Designing an antibody against a HicB-like antitoxin

How can a binder grip a surface where alanines and glycines offer little to hold, while nearby acids and lysines are costly to pull out of water? This is the problem posed by a largely helical site on a HicB-like antitoxin domain-containing protein from candidate-phyla bacteria. All structures and binding effects here come from computation, with no measurement behind them.

Target: MKVLNYNVYLQKAEEGGFIVSAPALPGCSTQGETKEKALAMIKDAIEGYIASLKKHREPIPTDKAEIEKVSVSV

Starting antibody Fv: VH: DVQLVESGGGLVQPGGSRKLSCAASGFTVIDYSMHWVRQAPEMGLEWVAYIYKEENFQYYGDTVKGRFTISRDNPKNTLFLQMTSLRSEDTAMYYCAREGDGEKYGHRTIAYWGQGTSVTVSS VL: NIMLTQSPSSLAVSAGERVTMSCKSTQSLSIFGGRIDLLAWYQQKPGQSPKLLIYWASDRASGVPDRFTGSGSGTDFTLTINSVQPEDLAVYYCHQSKDSSTFGGGTKLEIK

Here is the predicted structure of the unmutated complex.
């Protein structure tokens, strides 16, 4: 069993709840009513995404990105 | 080998309650999303409920929401369906089922099914 | 709610004939930027539990003969049996898992 790690981007939706995506896996996104549900759902989505890559013999991206916050004056 | 054995069906009066059990072997229930699916006599399949793996998130079909509760007992490796306020239209064969492994059976499928337990709601 | 409409409701063919059946969804079942469709096909033989045949619209489950072919995308899907065998007598259900879970009404296949 191999563990892969992916950064996820979590955003509060305008209607309530959360939208979450995995930038290293283009098109991999989902949502949930709570942060906990959204995180569970993106984990499930990532697993499905990777399964589709394996089934179709596509490379599995690794996520080596770092997330940094920068301040700017405007 | 994955096996799912349902029990607890039978005859019940309208308005009554019944708790179905599904004994699982060959896998650990917390590791997989689990389903209940029913089939009324001479009718098609109707999805009833789903409990998410690893977490206690439950989802229900519109026809049973508020009356049925899906749960599991992880030490006993058993899935349950608690049914209340039963109606004649709840008469059906009830199947316990497990999601498929994503690589082998794809994402969000219902790959393993039990033999079913019959519930009859009648006066 | 996503609804699935199957057609025809029943059909009868001779062994060896080619059969097609349709499943139409009220909403697109595509996910992951169009990489897959969350549409599956199940076979239920008389007196038996359902069996997964096709997942992701077109991938055969393990042990399923290659005469079974799924096709389509988005909202329109087809199950094809290229040379029907007597043991294919069953009801065939489509199923979506994009939003909750929904089965179609089924297509009953009879062998003349």
């Amino acid at each position: 069993m191999k563990v892969l790690n992916y950064n996820v981007y979590l955003q509060k939706a305008e209607e309530g709840g959360f939208i979450v995506s995995a930038p290293a896996l283009p098109g991999c996104s989902t949502q949930g009513e709570t942060k906990e549900k959204a995180l569970a759902m993106i984990k499930d989505a990532i697993e499905g995404y990777i399964a589709s890559l394996k089934k179709h013999r596509e490379p599995i991206p690794t996520d080596k990105a770092e997330i940094e916050k920068v301040s700017v004056s405007v | 080998d994955v096996q799912l054995v349902e029990s607890g069906g039978g005859l019940v009066q309208p308005g009554g309650s019944r708790k179905l059990s599904c004994a699982a072997s060959g896998f650990t229930v917390i590791d997989y999303s689990m389903h209940w699916v029913r089939q009324a006599p001479e009718m098609g399949l109707e999805w009833v409920a789903y409990i998410y793996k690893e977490e206690n998130f439950q989802y229900y079909g519109d026809t049973v929401k508020g009356r049925f509760t899906i749960s599991r007992d992880n030490p006993k490796n058993t899935l349950f369906l608690q049914m209340t306020s039963l109606r004649s239209e709840d008469t059906a064969m009830y199947y316990c089922a497990r999601e498929g492994d994503g690589e082998k059976y794809g994402h969000r499928t219902i790959a393993y099914w039990g033999q079913g337990t019959s519930v009859t709601v009648s006066s | 709610n996503i609804m699935l409409t199957q057609s025809p409701s029943s059909l009868a063919v001779s062994a060896g004939e080619r059969v097609t059946m349709s499943c139409k969804s009220t909403q697109s079942l595509s996910i992951f930027g169009g990489r897959i469709d969350l549409l599956a096909w199940y076979q239920q033989k008389p007196g038996q539990s359902p069996k997964l045949l096709i997942y992701w619209a077109s991938d055969r489950a393990s042990g399923v003969p290659d005469r079974f072919t799924g096709s389509g995308s988005g909202t329109d899907f087809t199950l094809t049996i290229n040379s029907v065998q007597p043991e294919d007598l069953a009801v065939y259900y489509c199923h979506q898992s994009k939003d909750s879970s929904t089965f179609g009404g089924g297509t009953k296949l009879e062998i003349k």

HC and LC mark the binder's heavy and light chains, each numbered sequentially; residues without either label belong to the target. Each design is compared with the working design, the best so far.

Q: What follows from changing LC phenylalanine 32 to glycine?

A: The edit is expected to reduce affinity. In CDR-L1, the phenylalanine ring rests against Cys28, Ala45, Gly48 and Tyr49. Glycine gives up that packing, and new backbone hydrogen bonds to Gly27 apparently cannot compensate. LC Phe32 stays.

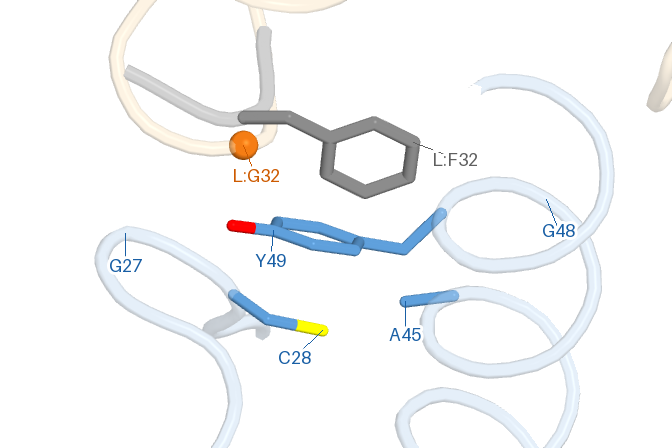
LC phenylalanine 32 to glycine near Gly27, Cys28, Ala45, Gly48 and Tyr49, with the old side chain gray, the new residue orange and target residues blue. Each close-up shows one of several predicted models, with close polar atoms joined by dashes; the text follows the consensus of the predictions, so the two can differ.

Q: How does HC lysine 53 to isoleucine fare?

A: It scores below the working design. This CDR-H2 lysine forms salt bridges with both Asp44 and Glu47, whereas uncharged isoleucine makes no lasting contact. The acidic pair probably needs a positive partner, and lysine is retained.

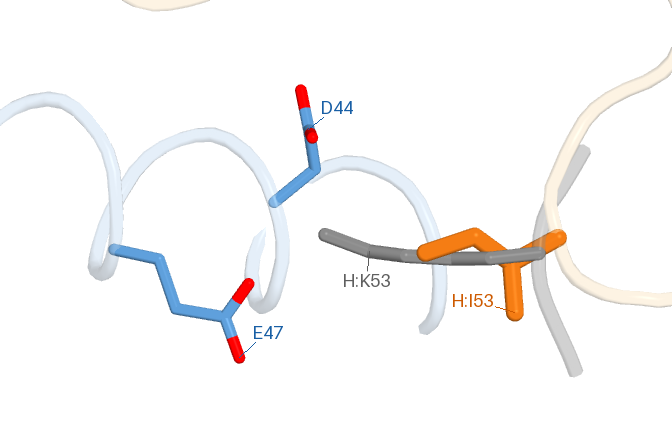
HC lysine 53 to isoleucine beside Asp44 and Glu47.

Q: What about LC phenylalanine 32 to lysine?

A: This is a large predicted loss, and the edit is dropped. No reliable binding arrangement emerges, so lysine's contacts are unknown. A charge may be poorly suited to the uncharged patch that the ring covers.

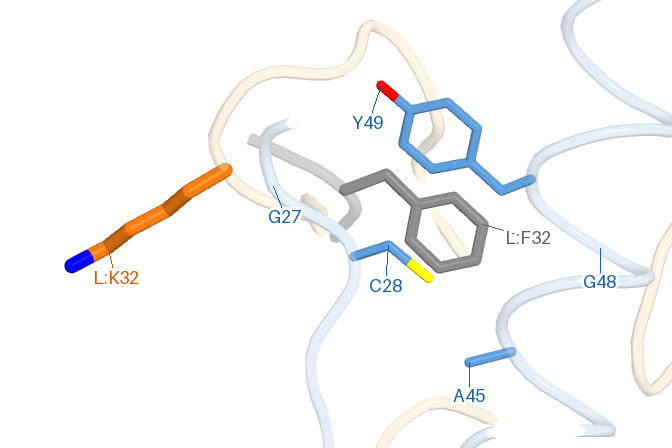
LC phenylalanine 32 to lysine, overlaid on the earlier design's pose near Cys28, Ala45, Gly48 and Tyr49.

Q: What happens with HC tyrosine 52 to methionine plus HC histidine 107 to tyrosine?

A: The pair is expected to enhance affinity, and both edits enter the working design. Methionine keeps the packing against Ala40, Met41 and Asp44, though not the hydrogen bond to Ala40's backbone. In CDR-H3, tyrosine loses histidine's hydrogen bond to Asp44 but extends the packing from Asp44 and Gly48 to Ala45. HC Arg108 also loses its salt bridge to Asp44. Better coverage of the helix may outweigh these polar losses, but neither edit can be credited alone.

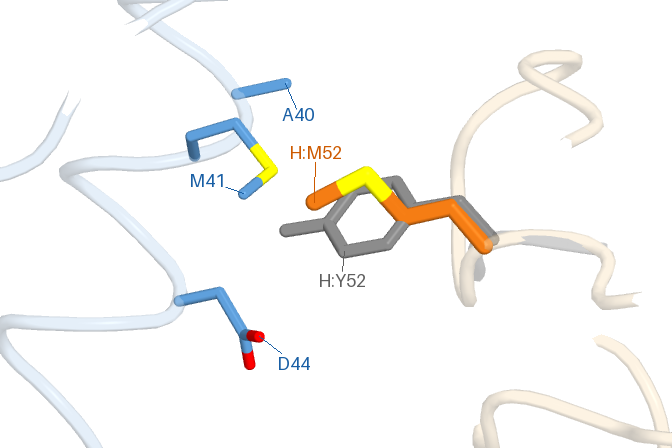
HC tyrosine 52 to methionine against Ala40, Met41 and Asp44.

Q: And LC phenylalanine 32 to glutamine?

A: It is computed to be unfavorable and is set aside. Glutamine still touches Tyr49 and hydrogen-bonds to Ser52, but leaves Cys28, Ala45 and Gly48. One polar link seems a poor trade for broad packing.

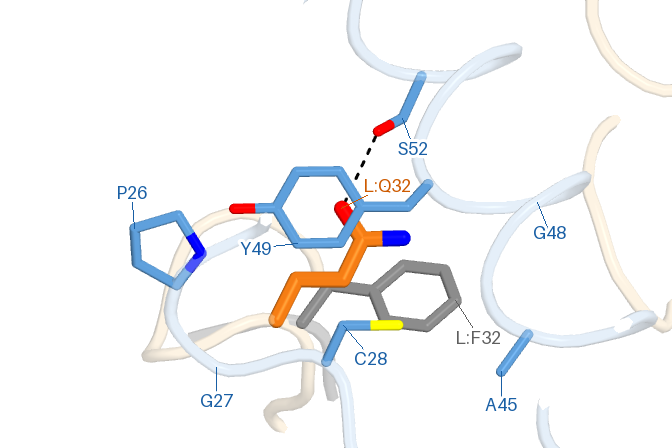
LC phenylalanine 32 to glutamine near Cys28, Ala45, Gly48, Tyr49 and Ser52.

Q: What comes of HC tyrosine 107 to histidine with LC lysine 98 to phenylalanine?

A: Together they score below the working design, so neither is kept. Histidine packs against Asp44 and Gly48 but misses Ala45, and HC Lys53 loses its bridge to Asp44. LC position 98, in CDR-L3, has no stable target contact before or after. That points toward the histidine, without isolating it.

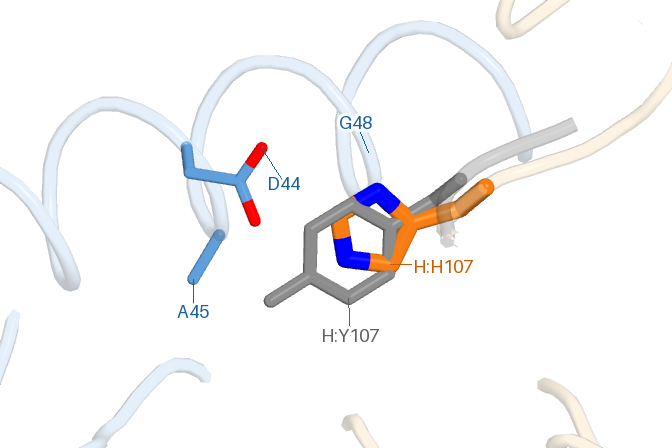
HC tyrosine 107 to histidine beside Asp44, Ala45 and Gly48.

Q: How does LC phenylalanine 32 to valine compare?

A: It scores far below the working design, which stands. The complex cannot be modelled with confidence. Valine is nonpolar, but its short, branched shape probably cannot stand in for a flat ring.

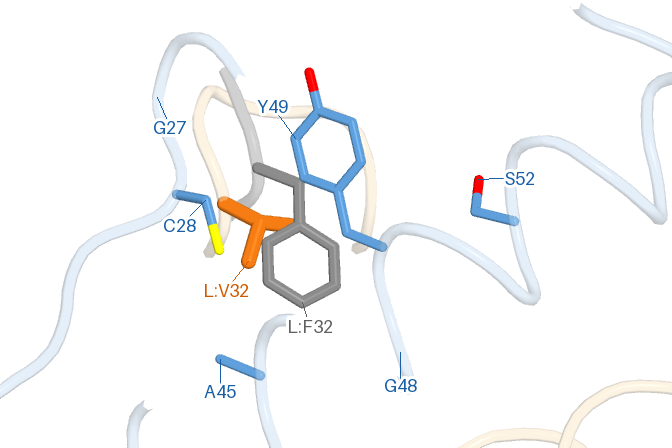
LC phenylalanine 32 to valine near Cys28, Ala45, Gly48 and Tyr49.

Q: What does LC phenylalanine 32 to glutamate do?

A: It is expected to reduce affinity sharply and is discarded. Glutamate retains contact with Cys28 and Tyr49 but loses Ala45 and Gly48. Polar contacts appear elsewhere, yet pressing an acid against this uncharged patch likely costs more than they return.

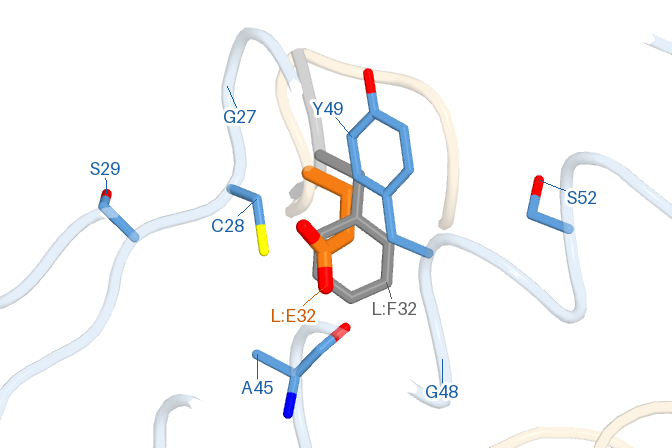
LC phenylalanine 32 to glutamate near Cys28, Ala45, Gly48 and Tyr49.

Q: What about HC phenylalanine 57 to isoleucine with HC tyrosine 59 to histidine?

A: Predicted affinity is about unchanged, and the working design stays. Phenylalanine lies against Glu36, Lys37 and Ala40, while isoleucine reaches only Lys37. Tyrosine grazes Lys37 and Met41, histidine only Met41. This edge of CDR-H2 may be tolerant, although a regained bridge from HC Arg108 to Asp44 could mask a cost.

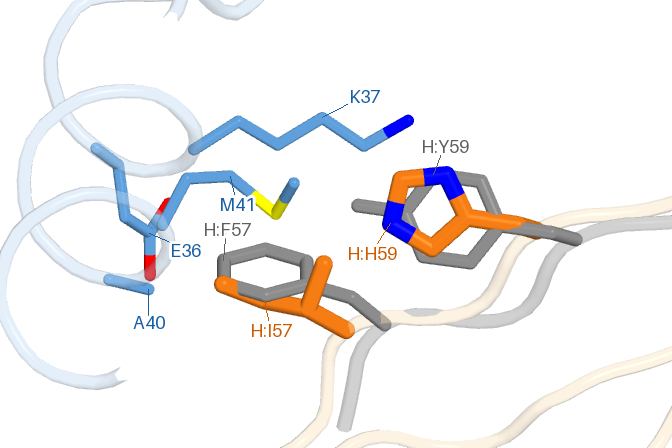
HC phenylalanine 57 to isoleucine and HC tyrosine 59 to histidine near Glu36, Lys37, Ala40 and Met41.

Q: And HC tyrosine 59 to glutamine alone?

A: It scores level with the working design and is not adopted. Glutamine makes no persistent contact, suggesting that tyrosine's faint touch on Lys37 and Met41 adds little.

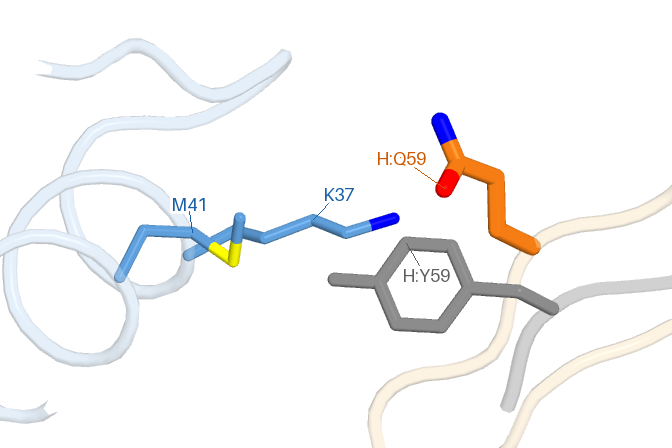
HC tyrosine 59 to glutamine near Lys37 and Met41.

Q: What results from LC phenylalanine 32 to methionine with LC tyrosine 55 to glycine?

A: The combination is a predicted loss and is left behind. Methionine covers Ala45, Gly48 and Tyr49 but not Cys28. Glycine removes the framework tyrosine's hydrogen bond to Lys55, and HC Glu99 now lies near the like-charged Asp44. Either edit could be responsible.

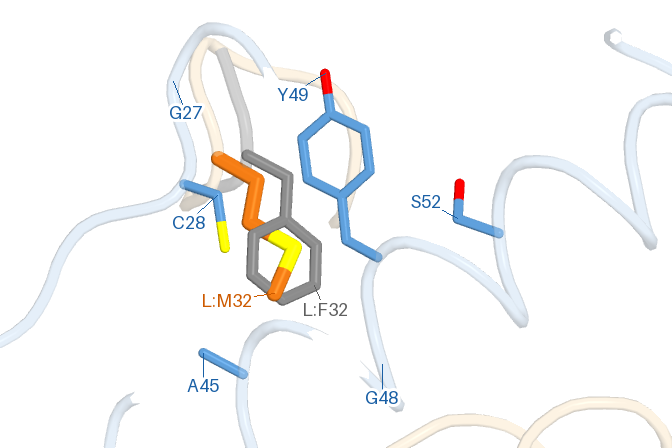
LC phenylalanine 32 to methionine near Cys28, Ala45, Gly48 and Tyr49.

Q: How do HC methionine 52 to leucine and HC tyrosine 107 to leucine fare together?

A: They are computed to be unfavorable, so methionine and tyrosine remain. HC Leu52 holds Ala40 and Met41 but loses Asp44, while HC Leu107 touches only Asp44, giving up Ala45 and Gly48. The leucines seem to cover too little of the helix, though their separate effects are unknown.

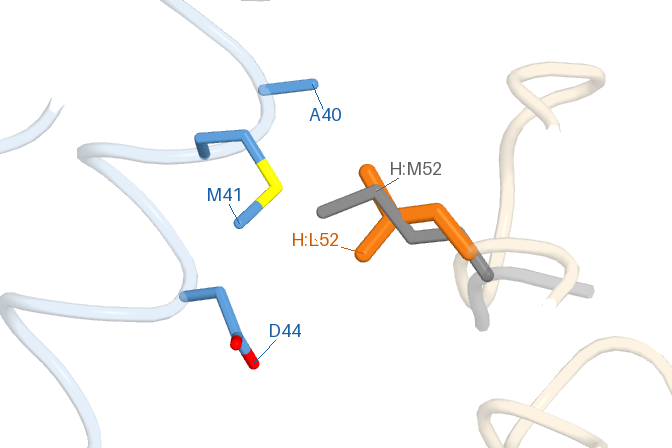
HC methionine 52 to leucine against Ala40, Met41 and Asp44.

Q: What follows from LC phenylalanine 32 to isoleucine?

A: A large predicted loss rules it out. As with valine, no dependable pose is found. Both branch close to the backbone and fare worse than glycine, suggesting that awkward shape adds to the cost of losing the ring.

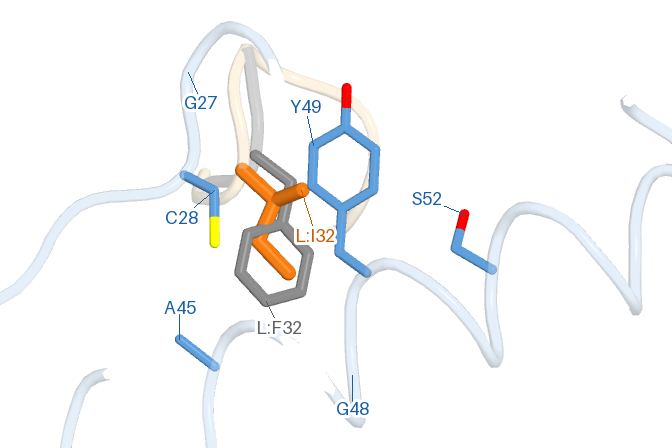
LC phenylalanine 32 to isoleucine near Cys28, Ala45, Gly48 and Tyr49.

Q: What does LC serine 58 to aspartate do?

A: It scores above the working design and is carried forward. The CDR-L2 serine has no regular target contact, whereas aspartate forms a salt bridge with Lys55. The benefit plausibly comes from pairing that charge without sacrificing packing.

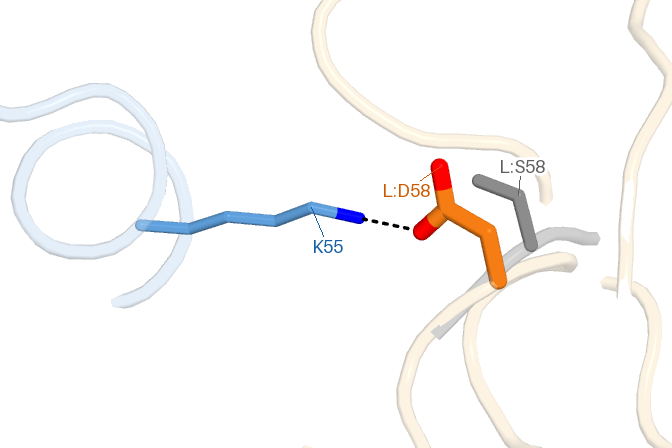
LC serine 58 to aspartate beside Lys55.

Q: What about HC serine 33 to histidine?

A: This is a predicted gain, and it joins the working design. Serine in CDR-H1 makes no sustained contact, but the longer histidine both packs against Asp44 and hydrogen-bonds to it. That pairing appears to outweigh a lost contact between HC Glu55 and Ala40.

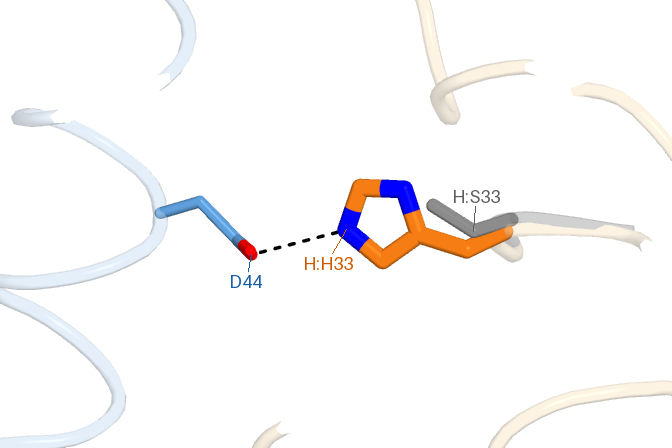
HC serine 33 to histidine beside Asp44.

The best design overall carries HC His33, HC Met52, HC Tyr107 and LC Asp58. It scores far above the start, and its interface is predicted with confidence.

Final design: VH: DVQLVESGGGLVQPGGSRKLSCAASGFTVIDYHMHWVRQAPEMGLEWVAYIMKEENFQYYGDTVKGRFTISRDNPKNTLFLQMTSLRSEDTAMYYCAREGDGEKYGYRTIAYWGQGTSVTVSS VL: NIMLTQSPSSLAVSAGERVTMSCKSTQSLSIFGGRIDLLAWYQQKPGQSPKLLIYWADDRASGVPDRFTGSGSGTDFTLTINSVQPEDLAVYYCHQSKDSSTFGGGTKLEIK

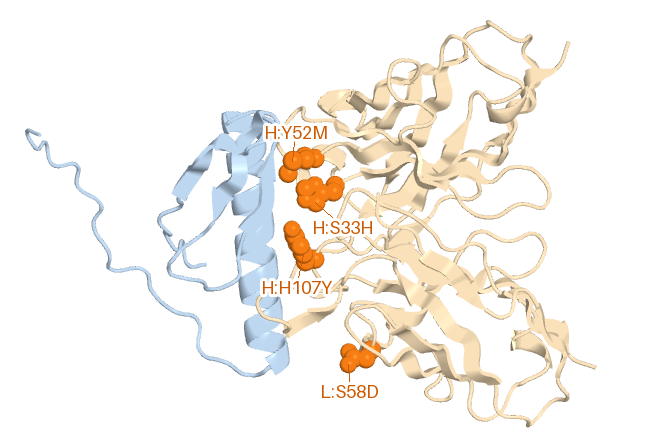
The whole final complex, with the target pale blue, the binder pale orange and side chains that differ from the start as orange spheres.

For this target, the predictions favor broad side chains over the helix's small residues. LC Phe32 covers Cys28, Ala45, Gly48 and Tyr49, and no tested replacement matches it. HC Tyr107 over Ala45 and Gly48 is favored together with HC Met52 against Ala40 and Met41. LC Trp56 packs against Ala51, Ser52 and Lys55, though it is never varied.

Around this packing, the predictions favor partners for the target's charges: HC Lys53 for Asp44 and Glu47, hydrogen-bonding HC His33 for Asp44, and acidic LC Asp58 for Lys55. HC Glu54 with Lys43 and LC Arg35 with Glu58 fit the pattern but are untested, while HC positions 57 and 59 look tolerant. The calculations argue most strongly against charged or beta-branched residues at LC position 32, and also against isoleucine in place of HC Lys53 and paired leucines at HC positions 52 and 107.